Our starting design is a nanobody directed at a DUF982 domain-containing protein from Mesorhizobium.

Here is the target, possibly one domain of that protein: MFGQDSSQILYPEDIDRLCAIFDAVCDRYRILPDSEAALDLAADLVRLFQSGMAGETALRIAAEARLTEPYRLAG

And here is the nanobody: EVQLVESGGGTVQPGGSLRLSCEVSGTIFRIVNLGWDRQAPGKQRELVATINSRGFTNYADSVKGRFAISRDKDKNTVYLEMNNLKPEDTAVYYCDVLELEGPYRILISSWGQGTQVTVSS

The predicted pose of the binder on its target:
């Protein structure tokens, strides 16, 4: 049995997938690679994946939503 | 490129406590995530706990309420406090780090060599 039942472990193919999502979101939102926003985005993507969200589209949509949500909490 | 050194493993009785440490050194990019995985004999490697750059933590259901992850932000060191240990916690515990190589937007994952935790009656 191949070990895909743990969505929390970052296998190489998961890292490649997360990198692709990270790049696409950074390009779309013009996030500079050396910025704190880039680090926050990477951290959010990993947290979402490790909490069980494995779908590429779901991860991208959830990550993008977090880019716009900080102001709601302050309001 | 990075070097991860785990320590603090050992043998304890059920109900006991241990504190694992992991020092991250070498040429370090920006740390995205730090964590602990474990692998018991004949089982698949599983995530135990993580802490990200913003201090958010995540835990496996099997360890929630018993284990606590923390990091020393002045040092690149991550800790795992393990309380109320059970025989099922017996495993090799690996420290892991996920880094962002900023200019190239590359996520880099690294693991240590592991430290043995044995819980036996």
């Amino acid at each position: 049995m191949f070990g895909q039942d743990s969505s929390q472990i970052l296998y190489p193919e998961d890292i490649d997938r997360l990198c692709a999502i990270f790049d696409a979101v950074c390009d779309r939102y013009r996030i500079l690679p050396d910025s704190e926003a880039a680090l926050d985005l990477a951290a959010d993507l990993v947290r979402l994946f490790q909490s069980g969200m494995a779908g590429e589209t779901a991860l991208r949509i959830a990550a993008e939503a977090r880019l716009t949500e900080p102001y709601r909490l302050a309001g | 490129e990075v070097q991860l050194v785990e320590s603090g493993g050992g043998t304890v009785q059920p109900g006991g406590s241990l504190r694992l440490s992991c020092e991250v050194s070498g040429t370090i990019f920006r740390i995205v995530n730090l964590g602990w995985d474990r692998q018991a004999p004949g089982k698949q490697r599983e995530l135990v706990a993580t802490i990200n750059s913003r201090g958010f933590t995540n835990y496996a259901d099997s360890v929630k309420g018993r284990f606590a992850i923390s990091r020393d932000k002045d040092k690149n060191t991550v800790y795992l406090e393990m309380n109320n240990l059970k025989p099922e916690d017996t495993a090799v515990y690996y420290c892991d780090v996920l880094e962002l190589e900023g200019p190239y937007r590359i996520l880099i994952s690294s693991w240590g060599q592991g430290t043995q935790v044995t819980v036996s009656s």

We number each chain sequentially, without an antibody numbering scheme. Every structure and outcome that follows is a computer prediction, not a measurement.

The binder lies across a mostly helical surface. Its CDR1 places Arg30 against the target's Pro33–Glu36 loop, and Val32 on the target's Leu39, Ala42 and Ala43. CDR2 reaches the same helix, while CDR3 sets Leu100, Arg105 and Leu107 around the target's Cys19 and Phe22. Framework residues meet the target's N-terminal stretch. Each variant is built on the best design so far, the parent, and compared with it.

## Variant 1: CDR1 and CDR3

With Arg30Tyr, Leu98Ile and Leu107Val, predicted binding comes out weaker than the parent's. In the parent, Arg30 hydrogen-bonds to the backbone of the target's Pro33, Asp34 and Ser35 and forms a salt bridge with its Glu36. Tyrosine is unlikely to reproduce that. Leu98 rests on the target's Val46, and Leu107 on its Leu18 and Cys19. The variant has no reliable pose, and we cannot separate the mutations.

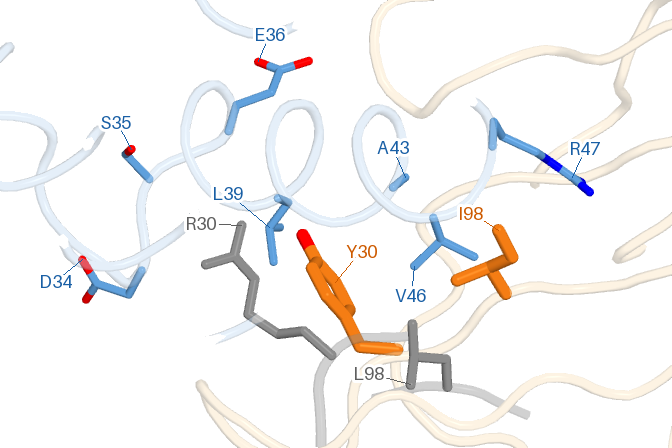
Arg30Tyr and Leu98Ile near the target's Asp34, Glu36 and Val46, with old side chains gray, new ones orange and target residues blue. Only one of the repeated predictions is pictured each time, with dashes for its possible hydrogen bonds; only those that persist from model to model count as bonds in the text.

## Variant 2: position 102

Gly102Asn brings a predicted loss in complex formation. This CDR3 glycine only grazes the target's Pro33, and the asparagine version cannot be placed with confidence. So slight a contact explains little; perhaps the loop needs glycine's small size or backbone freedom.

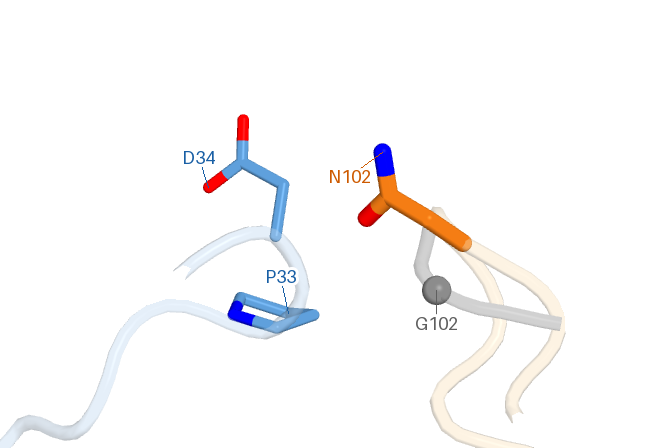
Gly102Asn beside the target's Pro33 and Asp34.

## Variant 3: positions 50 and 102

Next come Thr50Leu and Gly102Leu, a computed regression from the parent. Thr50, in CDR2, lightly touches the target's Gln50, and Gly102 its Pro33. The pose becomes uncertain. That fits a preference for glycine at 102, although a greasy leucine beside the target's glutamine could also contribute.

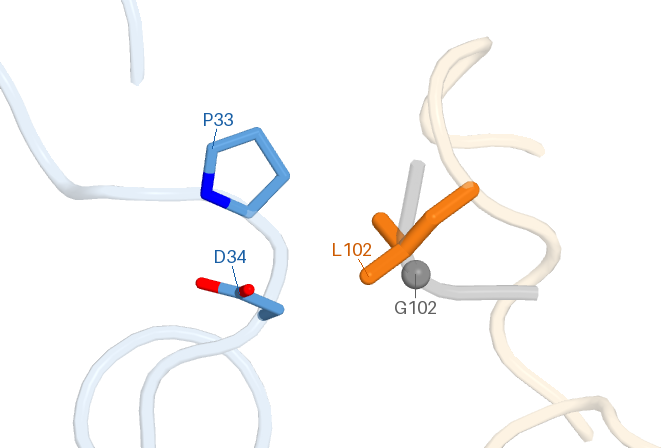
Gly102Leu beside the target's Pro33 and Asp34.

## Variant 4: positions 30 and 103

With Arg30Leu and Pro103Tyr, modelled binding is weaker. Leucine has no side-chain donors to replace Arg30's hydrogen bonds, and tyrosine adds bulk where the binder's Pro103 skims the target's Pro33. Without a dependable pose, either remains a suspect.

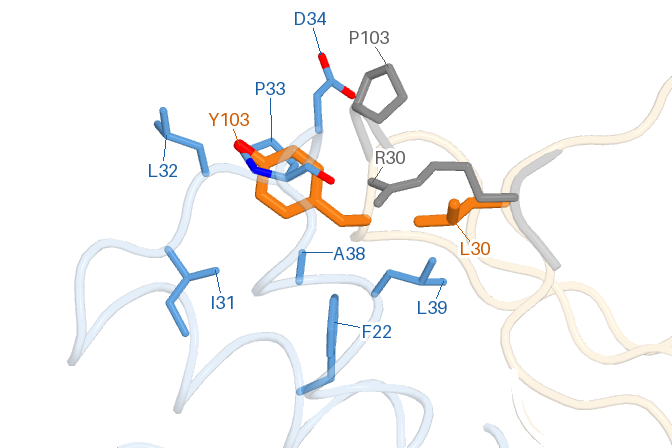
Arg30Leu and Pro103Tyr, overlaid on the parent's pose, near the target's Pro33, Asp34 and Leu39.

## Variant 5: CDR2

Ser53Met with Tyr59Gln makes essentially no difference to predicted binding, so we keep the parent. Ser53 rests on the target's Leu39, whereas methionine finds no lasting partner. Position 59 goes from no stable contact to brushing the target's Ser7, and the binder's Asn58 gains a hydrogen bond to the backbone of the target's Gln50. These changes may simply cancel.

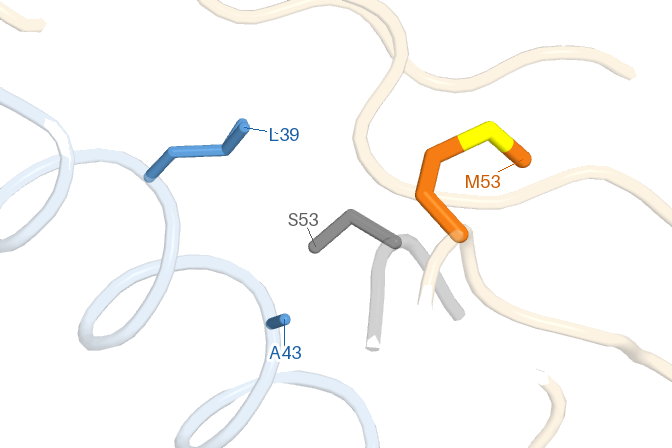
Ser53Met near the target's Leu39 and Ala43.

## Variant 6: positions 30, 31 and 105

Arg30Thr, Ile31Arg and Arg105Pro together are a predicted step back. The parent's Arg105 lies along the target's Phe22, Asp23, Cys26 and Pro33, hydrogen-bonding to the Asp23 backbone and pairing with Asp27. Proline can form neither polar interaction. We also shorten Arg30 and put charge where the binder's Ile31 grazes the target's Leu39. No convincing pose emerges to tell us which matters.

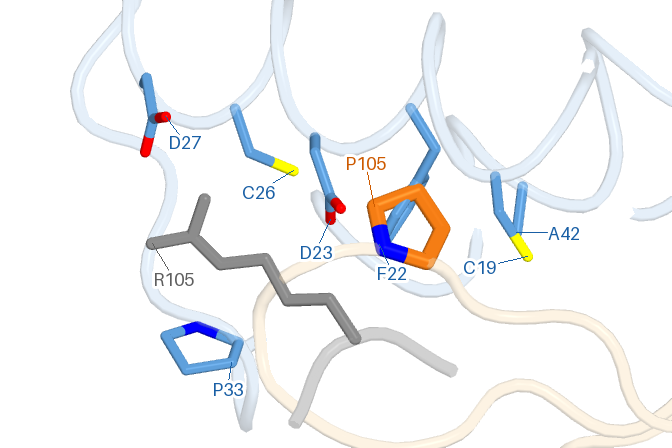
Arg105Pro, overlaid on the parent's pose, near the target's Phe22, Asp23, Cys26 and Asp27.

## Variant 7: positions 30 and 100

With Arg30Phe and Leu100Gly, computed binding falls below the parent's. Leu100 covers the target's Phe22 and Ala38, which glycine has no side chain to do, and phenylalanine lacks Arg30's donors. Both are plausible costs, but the new pose is too uncertain to inspect.

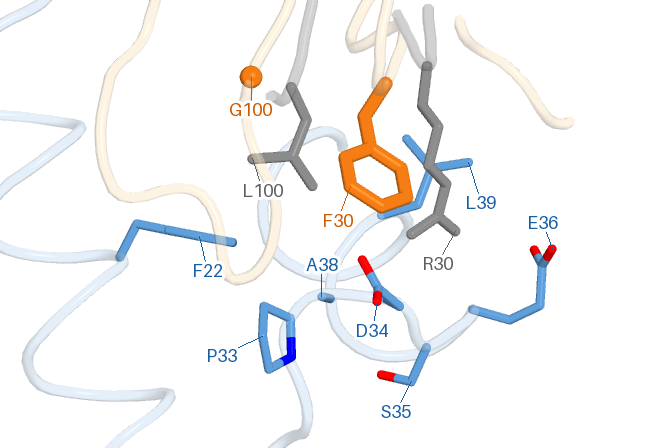
Arg30Phe and Leu100Gly, overlaid on the parent's pose, near the target's Phe22, Asp34 and Ala38.

## Variant 8: CDR3

For Leu98Met, Leu100Thr and Pro103Leu, the predicted consequence is a loss, again without a trustworthy pose. The parent's leucines sit on the target's Val46, Phe22 and Ala38, and its proline just reaches the target's Pro33. A smaller, polar residue at 100 may suit this hydrophobic surface poorly, though nothing isolates it.

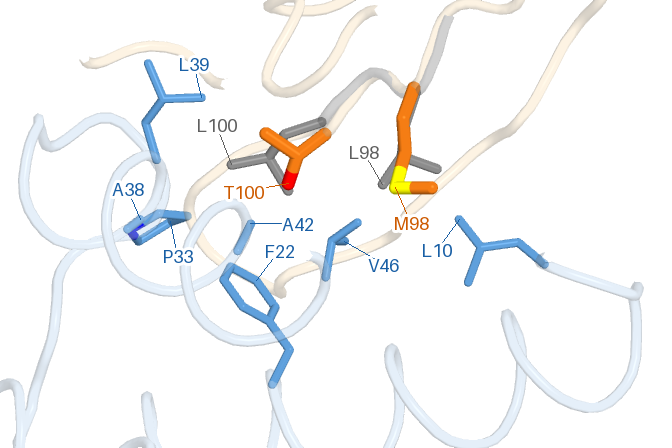
Leu98Met and Leu100Thr, overlaid on the parent's pose, near the target's Phe22, Ala38 and Val46.

## Variant 9: positions 58 and 104

Asn58Thr in CDR2 and Tyr104Thr in CDR3 give a predicted improvement, and we carry both forward. Neither position holds a persistent target contact, before or after. Elsewhere, the binder's Ser109 now settles on the target's Ile15. The effect may be indirect, since the mutated residues' contacts do not explain it.

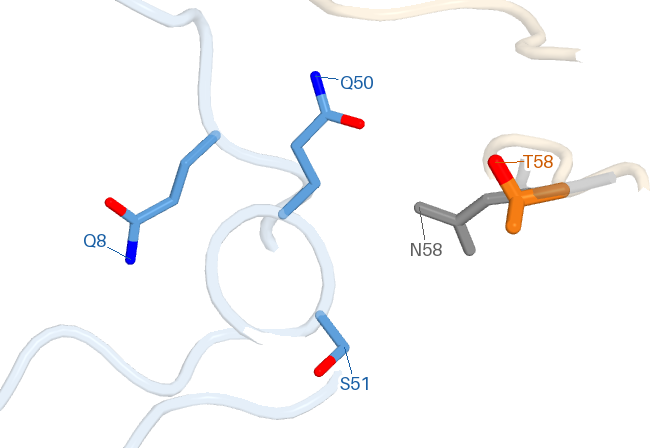
Asn58Thr near the target's Gln8, Gln50 and Ser51.

## Variant 10: positions 56 and 105

With Phe56Gly and Arg105Thr, binding is predicted to be weaker than for our new parent. There, Phe56 in CDR2 has no regular partner, while Arg105 lies on the target's Phe22, Cys26 and Pro33 and forms salt bridges with its Asp23 and Asp27. Threonine gives up the charge, but with the pose unresolved we cannot call that the cause.

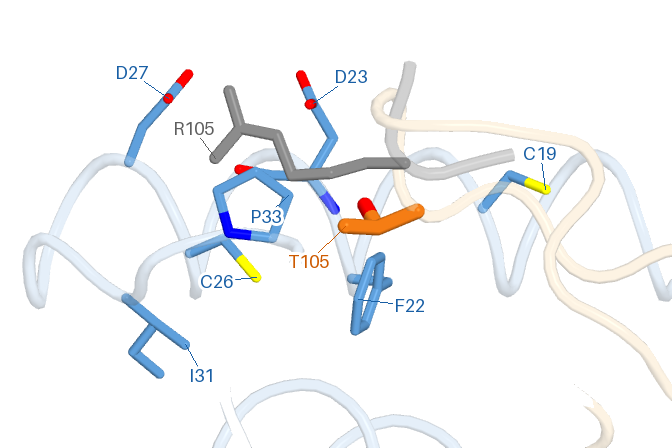
Arg105Thr, overlaid on the parent's pose, near the target's Phe22, Asp23 and Asp27.

## Variant 11: positions 56, 102 and 105

Phe56Gly, Gly102Asn and Arg105Thr produce a large predicted loss and no reliable pose. The only difference from variant 10 is asparagine at 102, beside the target's Pro33. The steeper drop agrees with variant 2 in favoring glycine there.

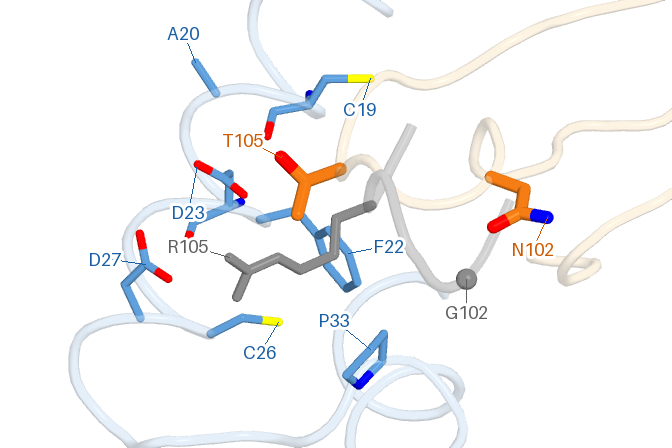
Arg105Thr and Gly102Asn, overlaid on the parent's pose, near the target's Asp23, Asp27 and Pro33.

## Variant 12: positions 33, 105 and 109

Asn33Ser, Arg105Thr and Ser109Gln are a computed advance, and this becomes the parent. Thr105 gives up the salt bridges but keeps the packing on the target's Phe22, Cys26 and Pro33, and hydrogen-bonds to its Asp23. So arginine is dispensable in this setting. In CDR1, Ser33 still brushes the target's Val46 but no longer its Gln50, while Gln109 stays on the target's Ile15.

Elsewhere, the binder's Arg54 gains packing on the target's Ala43 and a salt bridge with its Asp44. The binder's Leu47 gains the target's Gln8, and Leu107 leaves the target's Leu18. The credit belongs to the combination.

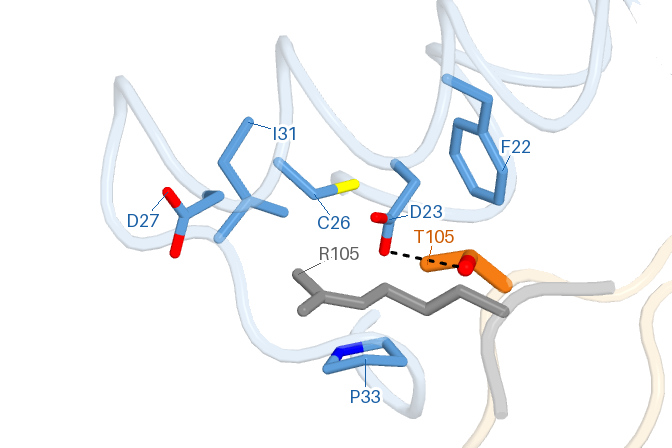
Arg105Thr among the target's Phe22, Asp23, Cys26 and Pro33.

## Variant 13: position 103

With Pro103Gly alone, predicted binding comes out stronger, and we keep it. Proline only skims the target's Pro33 and Asp34, whereas glycine's backbone hydrogen-bonds to Asp34. The binder's Leu100 also gains packing on the target's Leu39. Glycine frees the backbone and supplies the NH that proline lacks, which probably helps the loop fit.

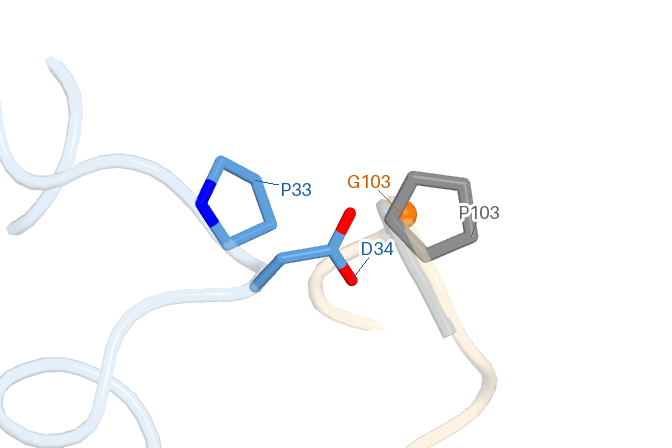
Pro103Gly beside the target's Pro33 and Asp34.

## Variant 14: positions 50 and 56

Thr50Ser and Phe56Gly yield a predicted gain, and both go forward. Ser50 turns a glancing contact with the target's Gln50 into a hydrogen bond. Phe56, which by now leans on the target's Arg47, becomes a glycine that hardly reaches it. Smaller residues may let CDR2 seat better. Phe56Gly also appeared in variants 10 and 11, so its value may depend on its company.

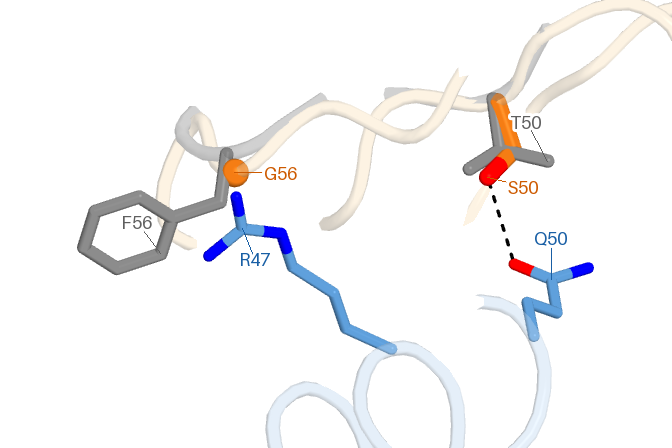
Phe56Gly and Thr50Ser near the target's Arg47 and Gln50.

## Variant 15: positions 30, 33 and 105

Arg30Leu, Ser33Gln and Thr105Pro are a large predicted regression. Leu30 still lies on the target's Asp34 and Leu39, but the hydrogen bonds to the loop backbone disappear. Pro105 touches the target's Phe22 and Pro33 but loses Cys26 and the Asp23 hydrogen bond. Gln33 bonds to the target's Gln50, while the binder's Ser50 loses that bond, and its Leu47 leaves the target's Ile9 and Gln50. Extra packing by the binder's Val32 and Leu100 apparently cannot compensate.

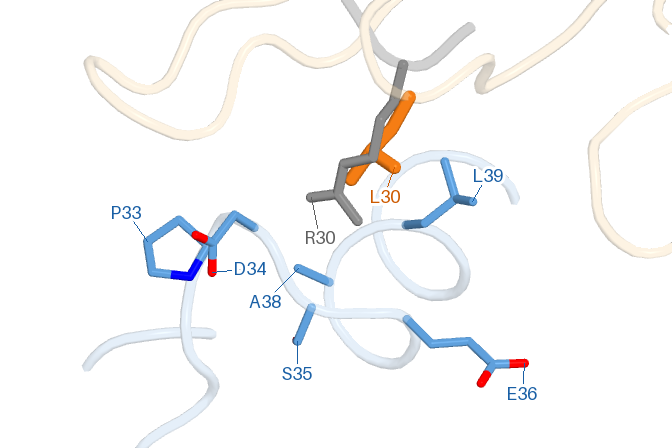
Arg30Leu against the target's Pro33–Glu36 loop and Leu39.

## Variant 16: position 32

With Val32Gln, modelled binding is far weaker, and the pose is no longer dependable. Valine sits on the target's Ala42 and Ala43. A longer, polar side chain probably fits this flat, hydrophobic patch badly.

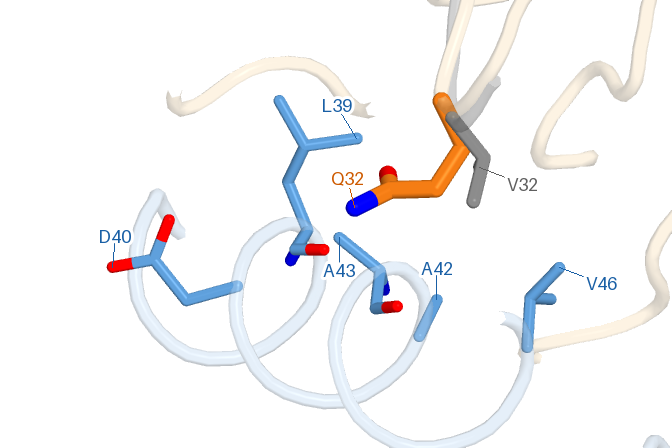
Val32Gln, overlaid on the parent's pose, near the target's Leu39, Ala42 and Ala43.

## What the target asks for

The best design is variant 14, predicted to bind far better than the start, with a confidently modelled interface. It carries Asn33Ser, Thr50Ser, Phe56Gly, Asn58Thr, Pro103Gly, Tyr104Thr, Arg105Thr and Ser109Gln.

Its sequence is: EVQLVESGGGTVQPGGSLRLSCEVSGTIFRIVSLGWDRQAPGKQRELVASINSRGGTTYADSVKGRFAISRDKDKNTVYLEMNNLKPEDTAVYYCDVLELEGGTTILIQSWGQGTQVTVSS

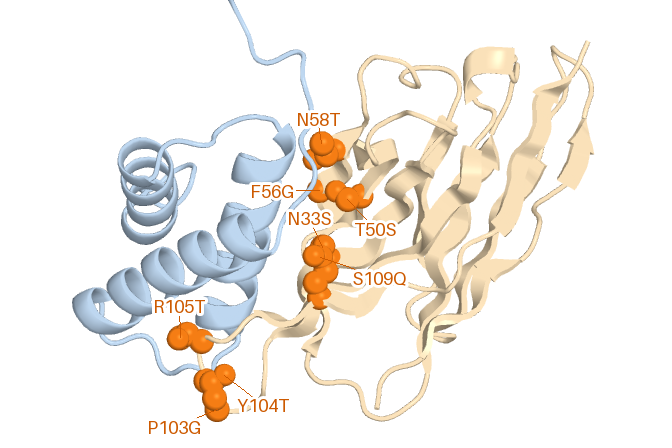
The final complex, with the target pale blue, the binder pale orange and side chains that differ from the start as orange spheres.

The predictions favor a compact hydrophobic residue at binder position 32, on the target's Ala42 and Ala43. They also favor keeping the leucines at 98, 100 and 107, over the target's Val46, Phe22, Leu39 and Cys19, although these were only changed in combinations.

Around that core, they favor hydrogen bonding and complementary charge. The binder's Arg30 holds the backbone of the target's Pro33–Ser35 loop, Thr105 meets the target's Asp23, and Ser50 meets its Gln50. The binder's Arg54 pairs with the target's Asp40 and Asp44, despite a like charge nearby in the target's Arg66. At the CDR3 tip, glycine is preferred at both 102 and 103.

The clearest things to avoid are glutamine at binder position 32 and asparagine at 102. Replacing Arg30 or putting proline at 105 also looks unfavorable: every variant that does so is predicted to bind worse, though always with other mutations alongside.